A protein surface that mixes hydrocarbon with polar groups poses a double problem: a binder must cover the nonpolar side chains without stranding hydrogen-bonding groups that were content in water. The site considered here, on a Spirulina thiol-disulfide oxidoreductase of the DCC family, is such a surface, and the binder is a helical miniprotein of 74 residues. The structures and effects on binding are a prediction model's estimates, presumably reasonable but never measured.

Target sequence: MANPRYHVIYDGNCNLCVTFTQLLEQFDRGHLFDYTPMQDEATLAQWGIACQSGALGMILLDAQNPNHKWQGSAAAEEIARLLPLGDLFVQMYRNIPGMKPMGDRIYDQVRDNRYAWFGERESTYYSERRST

Starting binder: QLSSFIHFIAFQIRQIRRNAEINREIRRLRERAREAGGEEAERLRRRIRELEARRDRLIREALLHILFHALHFQ

Predicted complex (target, then binder):
Amino acid sequence: MANPRYHVIYDGNCNLCVTFTQLLEQFDRGHLFDYTPMQDEATLAQWGIACQSGALGMILLDAQNPNHKWQGSAAAEEIARLLPLGDLFVQMYRNIPGMKPMGDRIYDQVRDNRYAWFGERESTYYSERRST
Amino acid sequence: QLSSFIHFIAFQIRQIRRNAEINREIRRLRERAREAGGEEAERLRRRIRELEARRDRLIREALLHILFHALHFQ
């Protein structure tokens, strides 16, 4: 399909986030997602996304319902759910007591330390499957 | 099992530490490269590129390890 069902908004200056995005691009192959760096403020403005919320991490938007969005660990979790076999894995993750709260905390630690731990890019990564 | 999960966490923590150390070295070499000239600057930039490639490999390994562990656990 030429029309994605979701928009993934990622930190294009973060090596971890770019590596994750590139793996997702290869795995999904354009079936569900397109990809926009949070540094593309013009595109984010078209979707009503405020850039100061970038401290919340990754953002996932429902292309069919722009008011429906996931931020931070919720975005990563929903992306995982949408991939093949992901719904089963995420259901297990959500139903094991303590697992989701721990995962949310881990996500926050990674987000806050992403540049120090994995490095910052000198130039922003723009996906070839970027929204236009 | 608990043992497999503990090894998984240990591996991920090790990858984070290795990446952080590489990033510190890259920052130091970039500073030196800005101050150096000619062949010294070029040599430093080559070393930086080598370290960046290693860092990126460690990131890919860590992410793929998460994926394989999740699939195996299923």

Initially, the binder's first helix lies along target A116, W117 and F118 and reaches E122 in the following loop. Its second helix crosses target N15, L16, T19, F20 and L23 and continues to F89 and M92. Each mutant is made from, and compared with, the best design so far, called the parent.

## Mutant 1: positions 5 and 16

F5I with I16V is predicted to bind about as tightly as the parent, which is retained. Binder position 5 has no consistent target contact in either form. Valine at binder position 16 rests against target W117 and F118 just as isoleucine does, suggesting that a slightly shorter branched side chain can serve these rings.

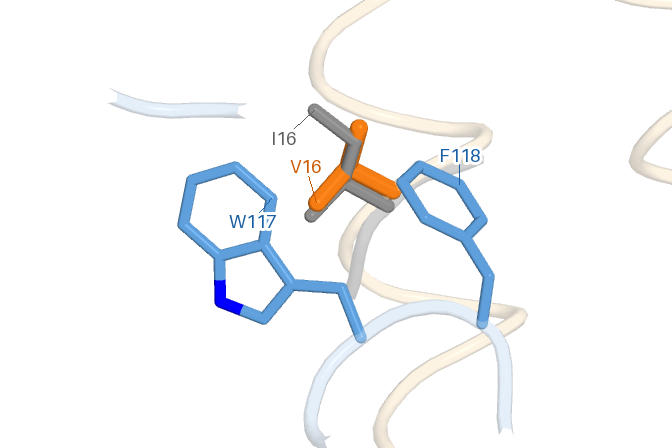
I16V beside target W117 and F118, with the old side chain in gray, the new in orange and target residues in blue. In every panel, a dashed line is a polar contact in that particular model; the description keeps to bonds found in a majority of the models.

## Mutant 2: positions 19 and 20

N19Q with A20E underperforms in silico. In the parent, binder N19 lies against target F118, while binder A20 touches target W117 and shares a backbone hydrogen bond with it. The mutant cannot be placed reliably on the target. A longer amide may fit poorly, or a carboxylate may be costly beside the indole ring; the pair cannot distinguish these possibilities.

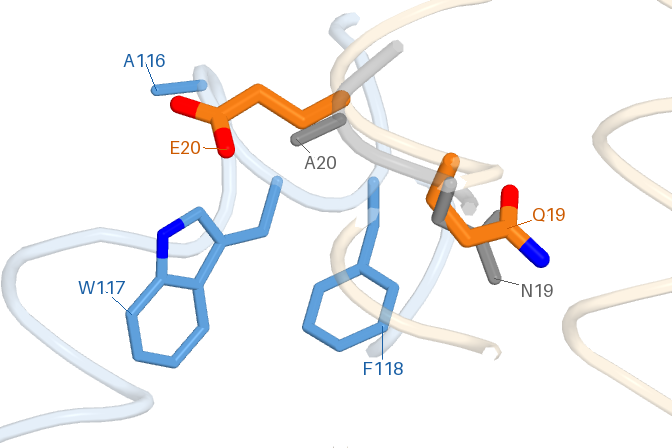
A20E and N19Q near target A116, W117 and F118.

## Mutant 3: positions 19 and 63

N19M with L63Q is strongly disfavored by the calculation, which finds no dependable arrangement of the complex. Binder L63 ordinarily nestles among target L16, T19, F20 and L23, a largely nonpolar patch where a glutamine amide might lack partners. Methionine also lengthens the side chain facing target F118, so either substitution could be responsible.

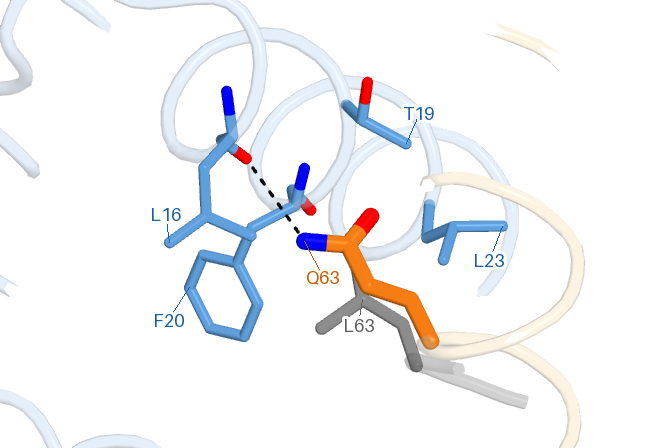
L63Q with target L16, T19, F20 and L23.

## Mutant 4: positions 59 and 74

I59F with Q74I is predicted to bind much more weakly, and its placement is uncertain. Binder I59 sits where target N15, L16 and T19 meet F118, whereas the binder's terminal Q74 has no lasting contact. Crowding by a rigid phenyl ring at that junction is the likelier explanation, although I59F is not tested alone.

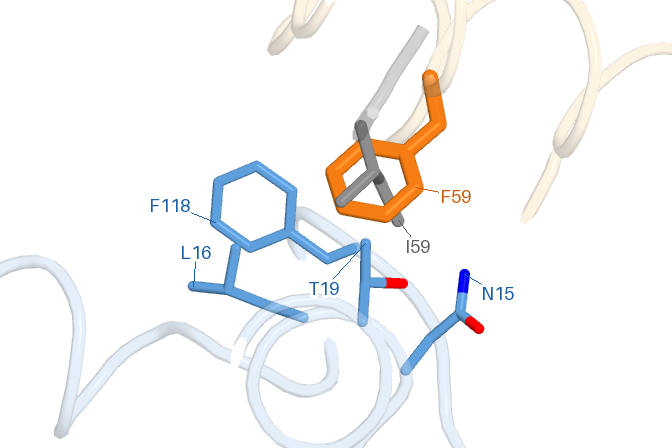
I59F among target N15, L16, T19 and F118.

## Mutant 5: positions 30 and 62

R30K with A62M outperforms the parent in silico and replaces it. Lysine preserves the binder's salt bridge to target E122, though it gives up arginine's additional packing there. Binder A62 makes no regular target contact, but methionine reaches target F118. Covering more of this ring with a flexible, nonpolar chain plausibly supplies the gain, but both substitutions go forward without being separated.

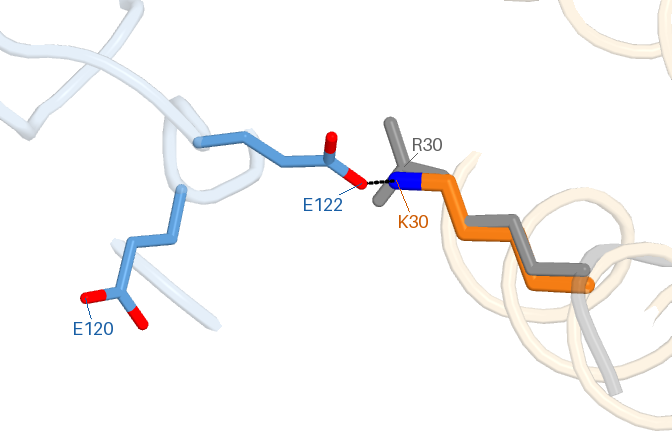
R30K near target E120 and E122.

## Mutant 6: positions 1 and 19

Q1N with N19S leaves predicted binding essentially unchanged and is not adopted. Binder position 1 stays free of persistent contacts. Serine at binder position 19 trades contact with target F118 for a hydrogen bond to the backbone of target W117. Meanwhile, target N15 gains a hydrogen bond from binder D56 and loses contact with binder I59. These exchanges may roughly cancel.

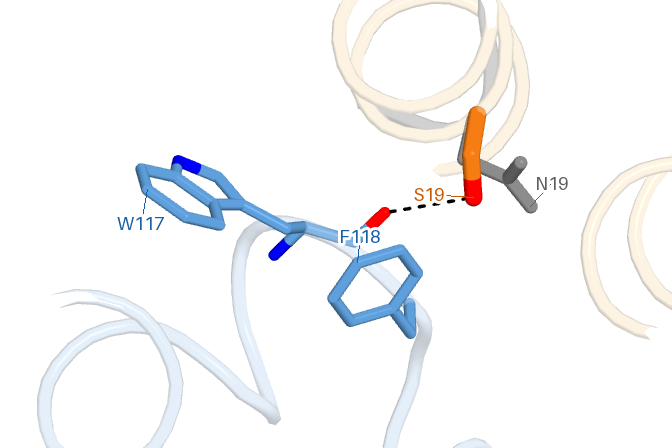
N19S beside target W117 and F118.

## Mutant 7: positions 27 and 63

R27Q with L63A performs on a par with the parent in silico, so the parent stays. The first substitution removes only a glancing contact with target A116. The second gives up target L16, T19 and L23, keeping just F20, and binder I59 also loses target N15. New contacts, from binder I66 to target F20 and binder F5 to target M99, may compensate. Leucine's bulk therefore seems dispensable, which hints that any harm from L63Q comes from polarity.

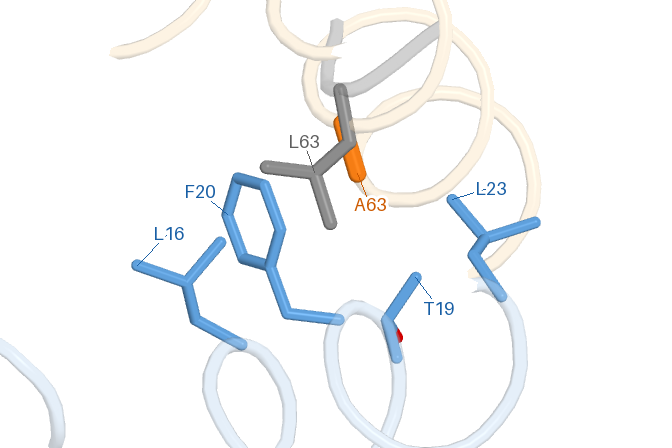
L63A with target L16, T19, F20 and L23.

## Mutant 8: positions 16 and 70

The calculation heavily disfavors I16F with A70W and yields no trustworthy complex. In the parent, binder I16 meets target W117 and F118, and binder A70 meets target F89. Both substitutions introduce large rings where smaller side chains already reach the target, so crowding at either place is plausible.

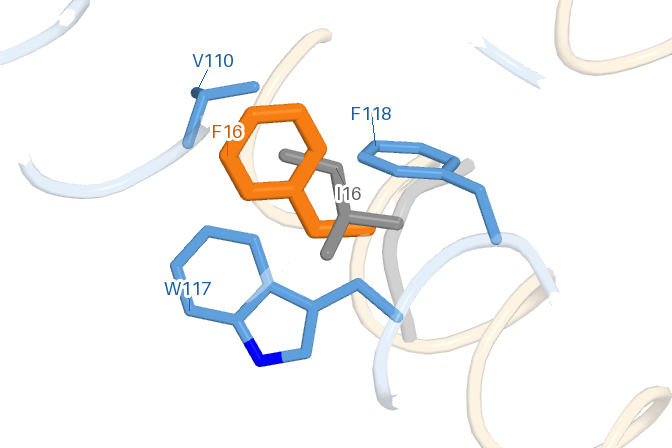
I16F near target V110, W117 and F118.

## Mutant 9: positions 55 and 74

R55Y with Q74L is predicted to bind more weakly. Binder R55 only grazes target N15, F118 and G119, whereas tyrosine lies against F118 and G119 and hydrogen bonds to the target backbone from W117 to G119. Binder Q74 touches target F89 in this parent, and leucine adds L88 and M92. These contacts do not explain the decline: a more extensive interface need not be a more favorable one.

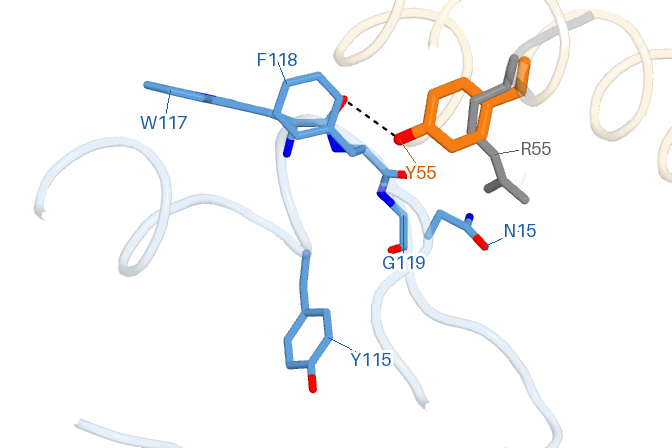
R55Y with target N15, Y115, W117, F118 and G119.

## Mutant 10: positions 16 and 19

I16R with N19Y underperforms badly in silico, with no credible binding geometry. Both parent residues contact target F118, and binder I16 also covers target W117. Arginine brings a charge to this nonpolar surface and tyrosine adds considerable bulk next to it, either of which could disrupt the fit.

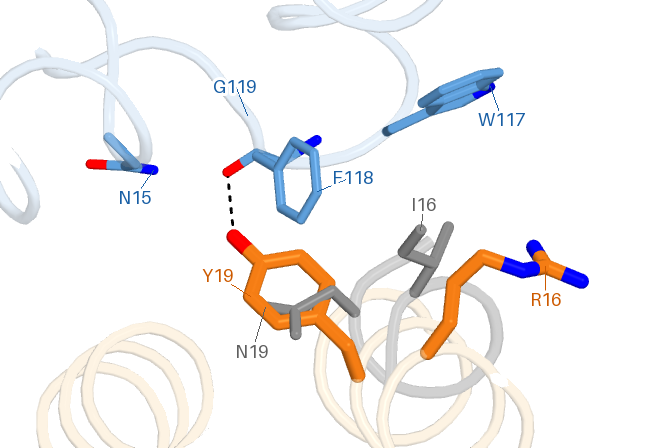
N19Y and I16R near target N15, W117, F118 and G119.

## Mutant 11: positions 56 and 74

D56H with Q74W is neither favored nor disfavored by the calculation, and the parent is kept. Binder position 56 exchanges a faint contact with target N15 for equally faint ones with T19 and Q22. Tryptophan keeps target F89 and adds M92, while binder A20 loses its packing against target W117. The binder's terminus apparently has room for a large ring, with no evident benefit.

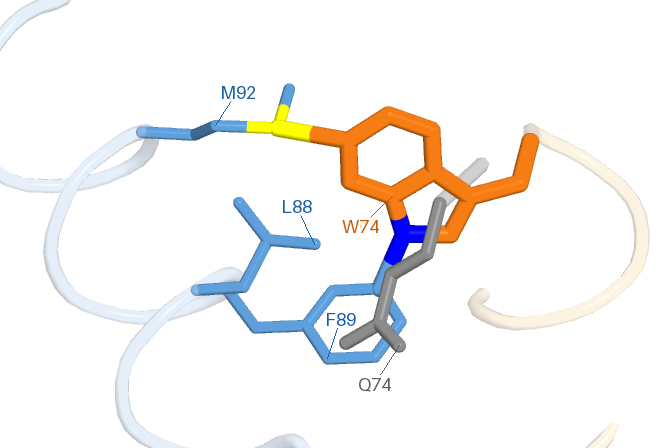
Q74W with target L88, F89 and M92, the parent binder laid onto the mutant's pose.

## Mutant 12: positions 16 and 55

I16Y with R55H is predicted to bind far more weakly. Tyrosine retains target W117 and F118 and extends to V110, histidine settles against target F118, and binder F73 picks up target M92. The added contacts do not account for the loss. Together with the I16F mutant, however, this result suggests that aromatic rings suit binder position 16 poorly.

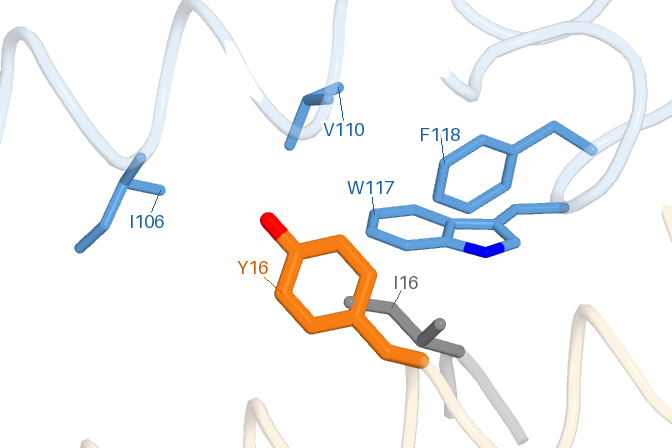
I16Y among target I106, V110, W117 and F118.

## Mutant 13: positions 56 and 70

D56L with A70L matches the parent in silico and is set aside. Binder L56 makes fuller contact with target N15 than aspartate does, and binder L70 meets target F89 as alanine does, but binder A20 no longer presses against target W117. Leucine appears tolerated at both positions without a net advantage.

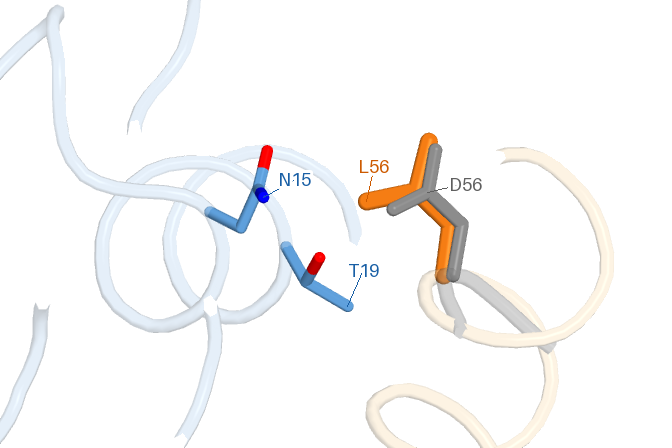
D56L beside target N15 and T19.

## Mutant 14: positions 19 and 20

N19S with A20L is favored by the calculation and becomes the parent. Binder S19 hydrogen bonds to the backbone of target W117 while keeping contact with F118. Binder L20 lies against target W117, although alanine's backbone hydrogen bond is absent, and binder R55 closes in on target F118. Because N19S was neutral alongside Q1N, the gain probably depends on leucine covering the indole, alone or in concert with serine.

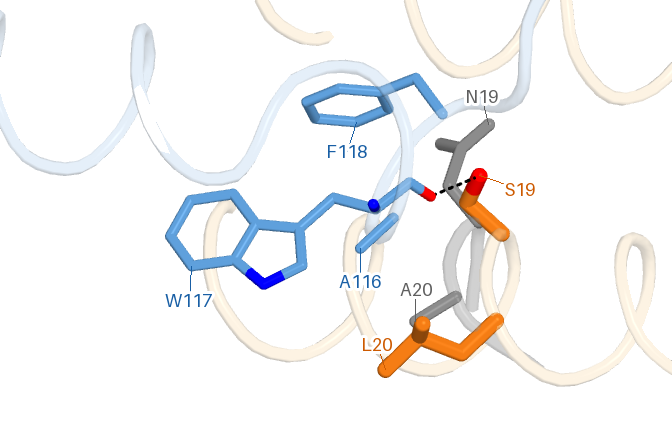
N19S and A20L with target A116, W117 and F118.

## Mutant 15: positions 23 and 71

N23E with L71W is predicted to bind much more weakly, and in a different orientation. Binder N23 hydrogen bonds to the backbone of target A116 and W117; glutamate instead forms a hydrogen bond with target Q22 and a salt bridge with R121. Tryptophan loses the contact that binder L71 makes with target F89. A carboxylate cannot donate hydrogen bonds to backbone carbonyls as an amide can, which may help explain the shift.

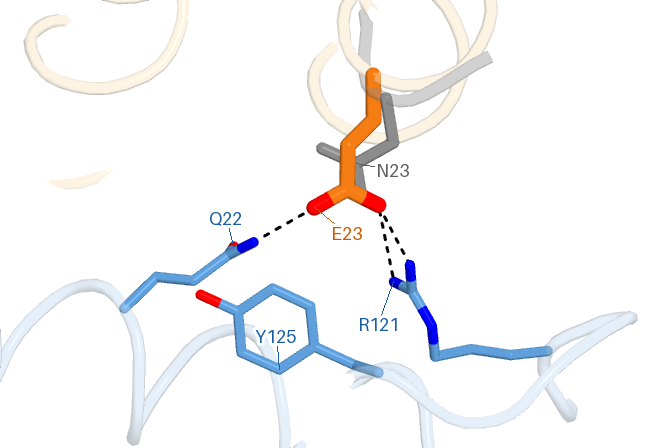
N23E with target Q22, R121 and Y125, the parent binder laid onto the mutant's pose.

## Mutant 16: positions 16 and 56

I16M with D56T underperforms the parent in silico. Methionine keeps target W117 but loses F118, against which binder S19 and R55 also cease to pack. Binder position 56 remains marginal, brushing target T19 but no longer N15. Poorer coverage of target F118 is a reasonable explanation, and suggests that branched shape matters at binder position 16 as well as hydrophobicity.

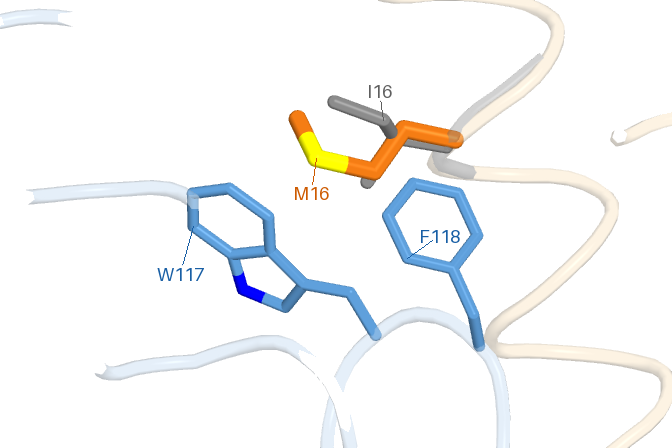
I16M beside target W117 and F118.

## Mutant 17: positions 19 and 70

S19F with A70I is sharply disfavored by the calculation, and no reliable complex emerges. Phenylalanine removes the hydroxyl that bonds to the backbone of target W117 and adds bulk beside F118. Binder A70 only skims target F89 in this parent. Every mutant with a residue larger than asparagine at binder position 19 has fared poorly, pointing to limited space, though each carries another substitution.

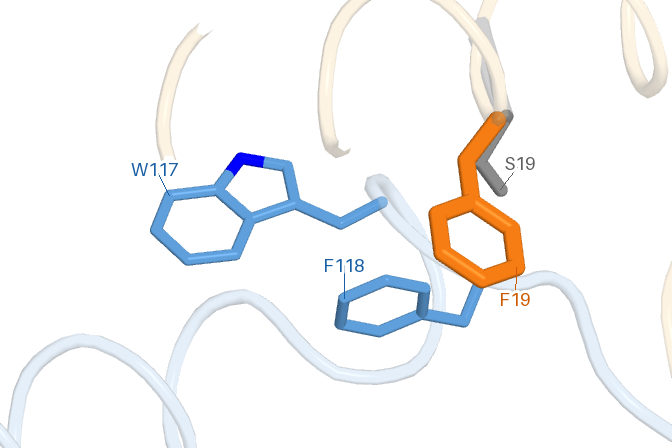
S19F near target W117 and F118, the mutant laid onto the parent's pose.

## Mutant 18: positions 23 and 55

N23M with R55Y is predicted to bind far more weakly and cannot be positioned with confidence. Methionine cannot replace the hydrogen bonds from binder N23 to the backbone of target A116 and W117. Tyrosine supplants binder R55, which now both contacts target F118 and bonds to its backbone. Since R55Y also appears in an earlier disfavored mutant, the loss cannot be assigned to N23M alone.

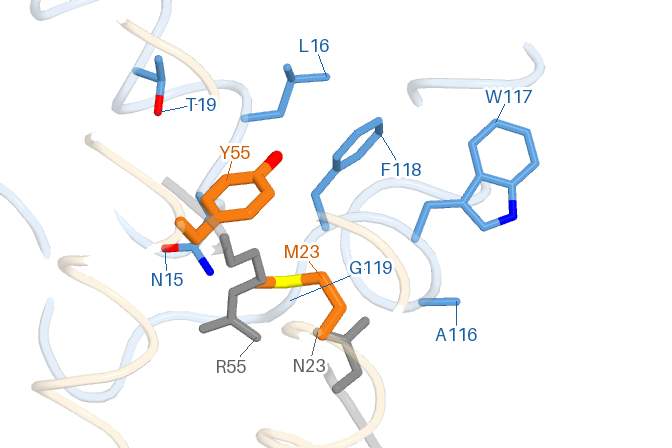
N23M and R55Y with target N15, L16, T19 and A116 through G119.

## Mutant 19: positions 1 and 55

Q1S with R55N is predicted to bind more tightly and is adopted. Binder position 1 again makes no sustained contact. Asparagine keeps the hydrogen bond to the backbone of target F118 without arginine's packing. Binder L20 gains a backbone hydrogen bond with target W117, and binder N23 moves its hydrogen bonding from the backbone of target A116 and W117 to that of F118, also touching G119. The compact amide at position 55 may let the binder seat more closely.

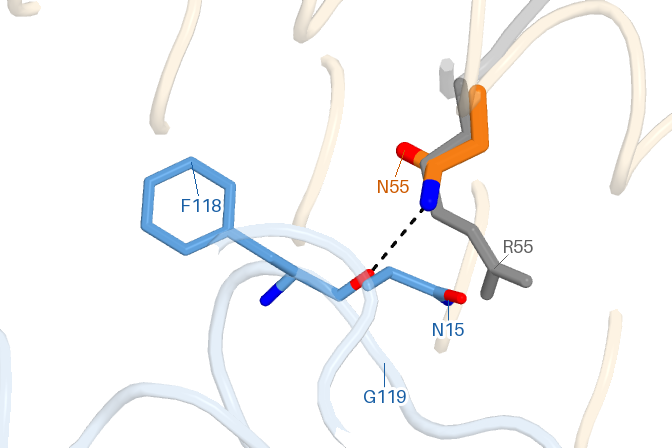
R55N near target N15, F118 and G119.

## What the predictions favor

Mutant 19 is the best design overall. It carries Q1S, N19S, A20L, R30K, R55N and A62M, has a confidently modelled interface, and is predicted to bind much more tightly than the starting binder.

Final binder: SLSSFIHFIAFQIRQIRRSLEINREIRRLKERAREAGGEEAERLRRRIRELEARNDRLIREMLLHILFHALHFQ

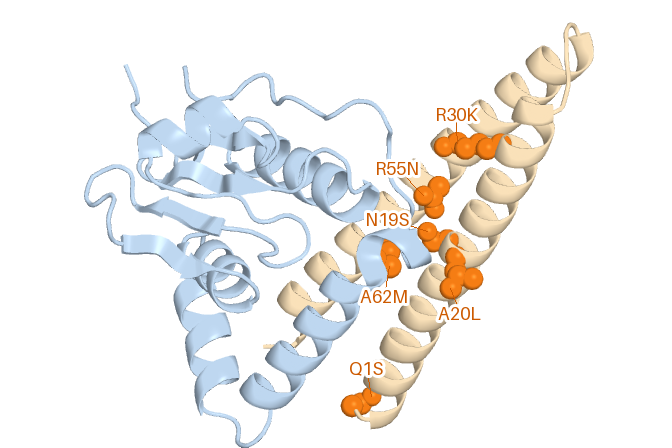
The final complex, with the target in pale blue, the binder in pale orange and side chains that differ from the start as orange spheres.

The predictions favor covering target W117 and F118 with non-aromatic, nonpolar side chains: isoleucine or valine at binder position 16, leucine at 20 and methionine at 62. The adjoining target backbone appears best served by compact polar residues, namely serine at binder position 19 and asparagine at 23 and 55.

Binder I59, L63 and L64 cover the target helix running from N15 to L23, although alanine is tolerated at 63. Binder D56 forms a salt bridge with target R121 in the final model, but was replaceable in earlier parents. Larger residues directed at target F89 bring no computed gain.

The calculations argue against aromatic or charged residues at binder position 16, anything larger than asparagine at 19, glutamate at 20, loss of the amide at 23, rings at 55 or 59, and glutamine at 63. Because every substitution was made in a pair, these cautions are inferences, firmest at positions 16 and 19, where several mutants agree.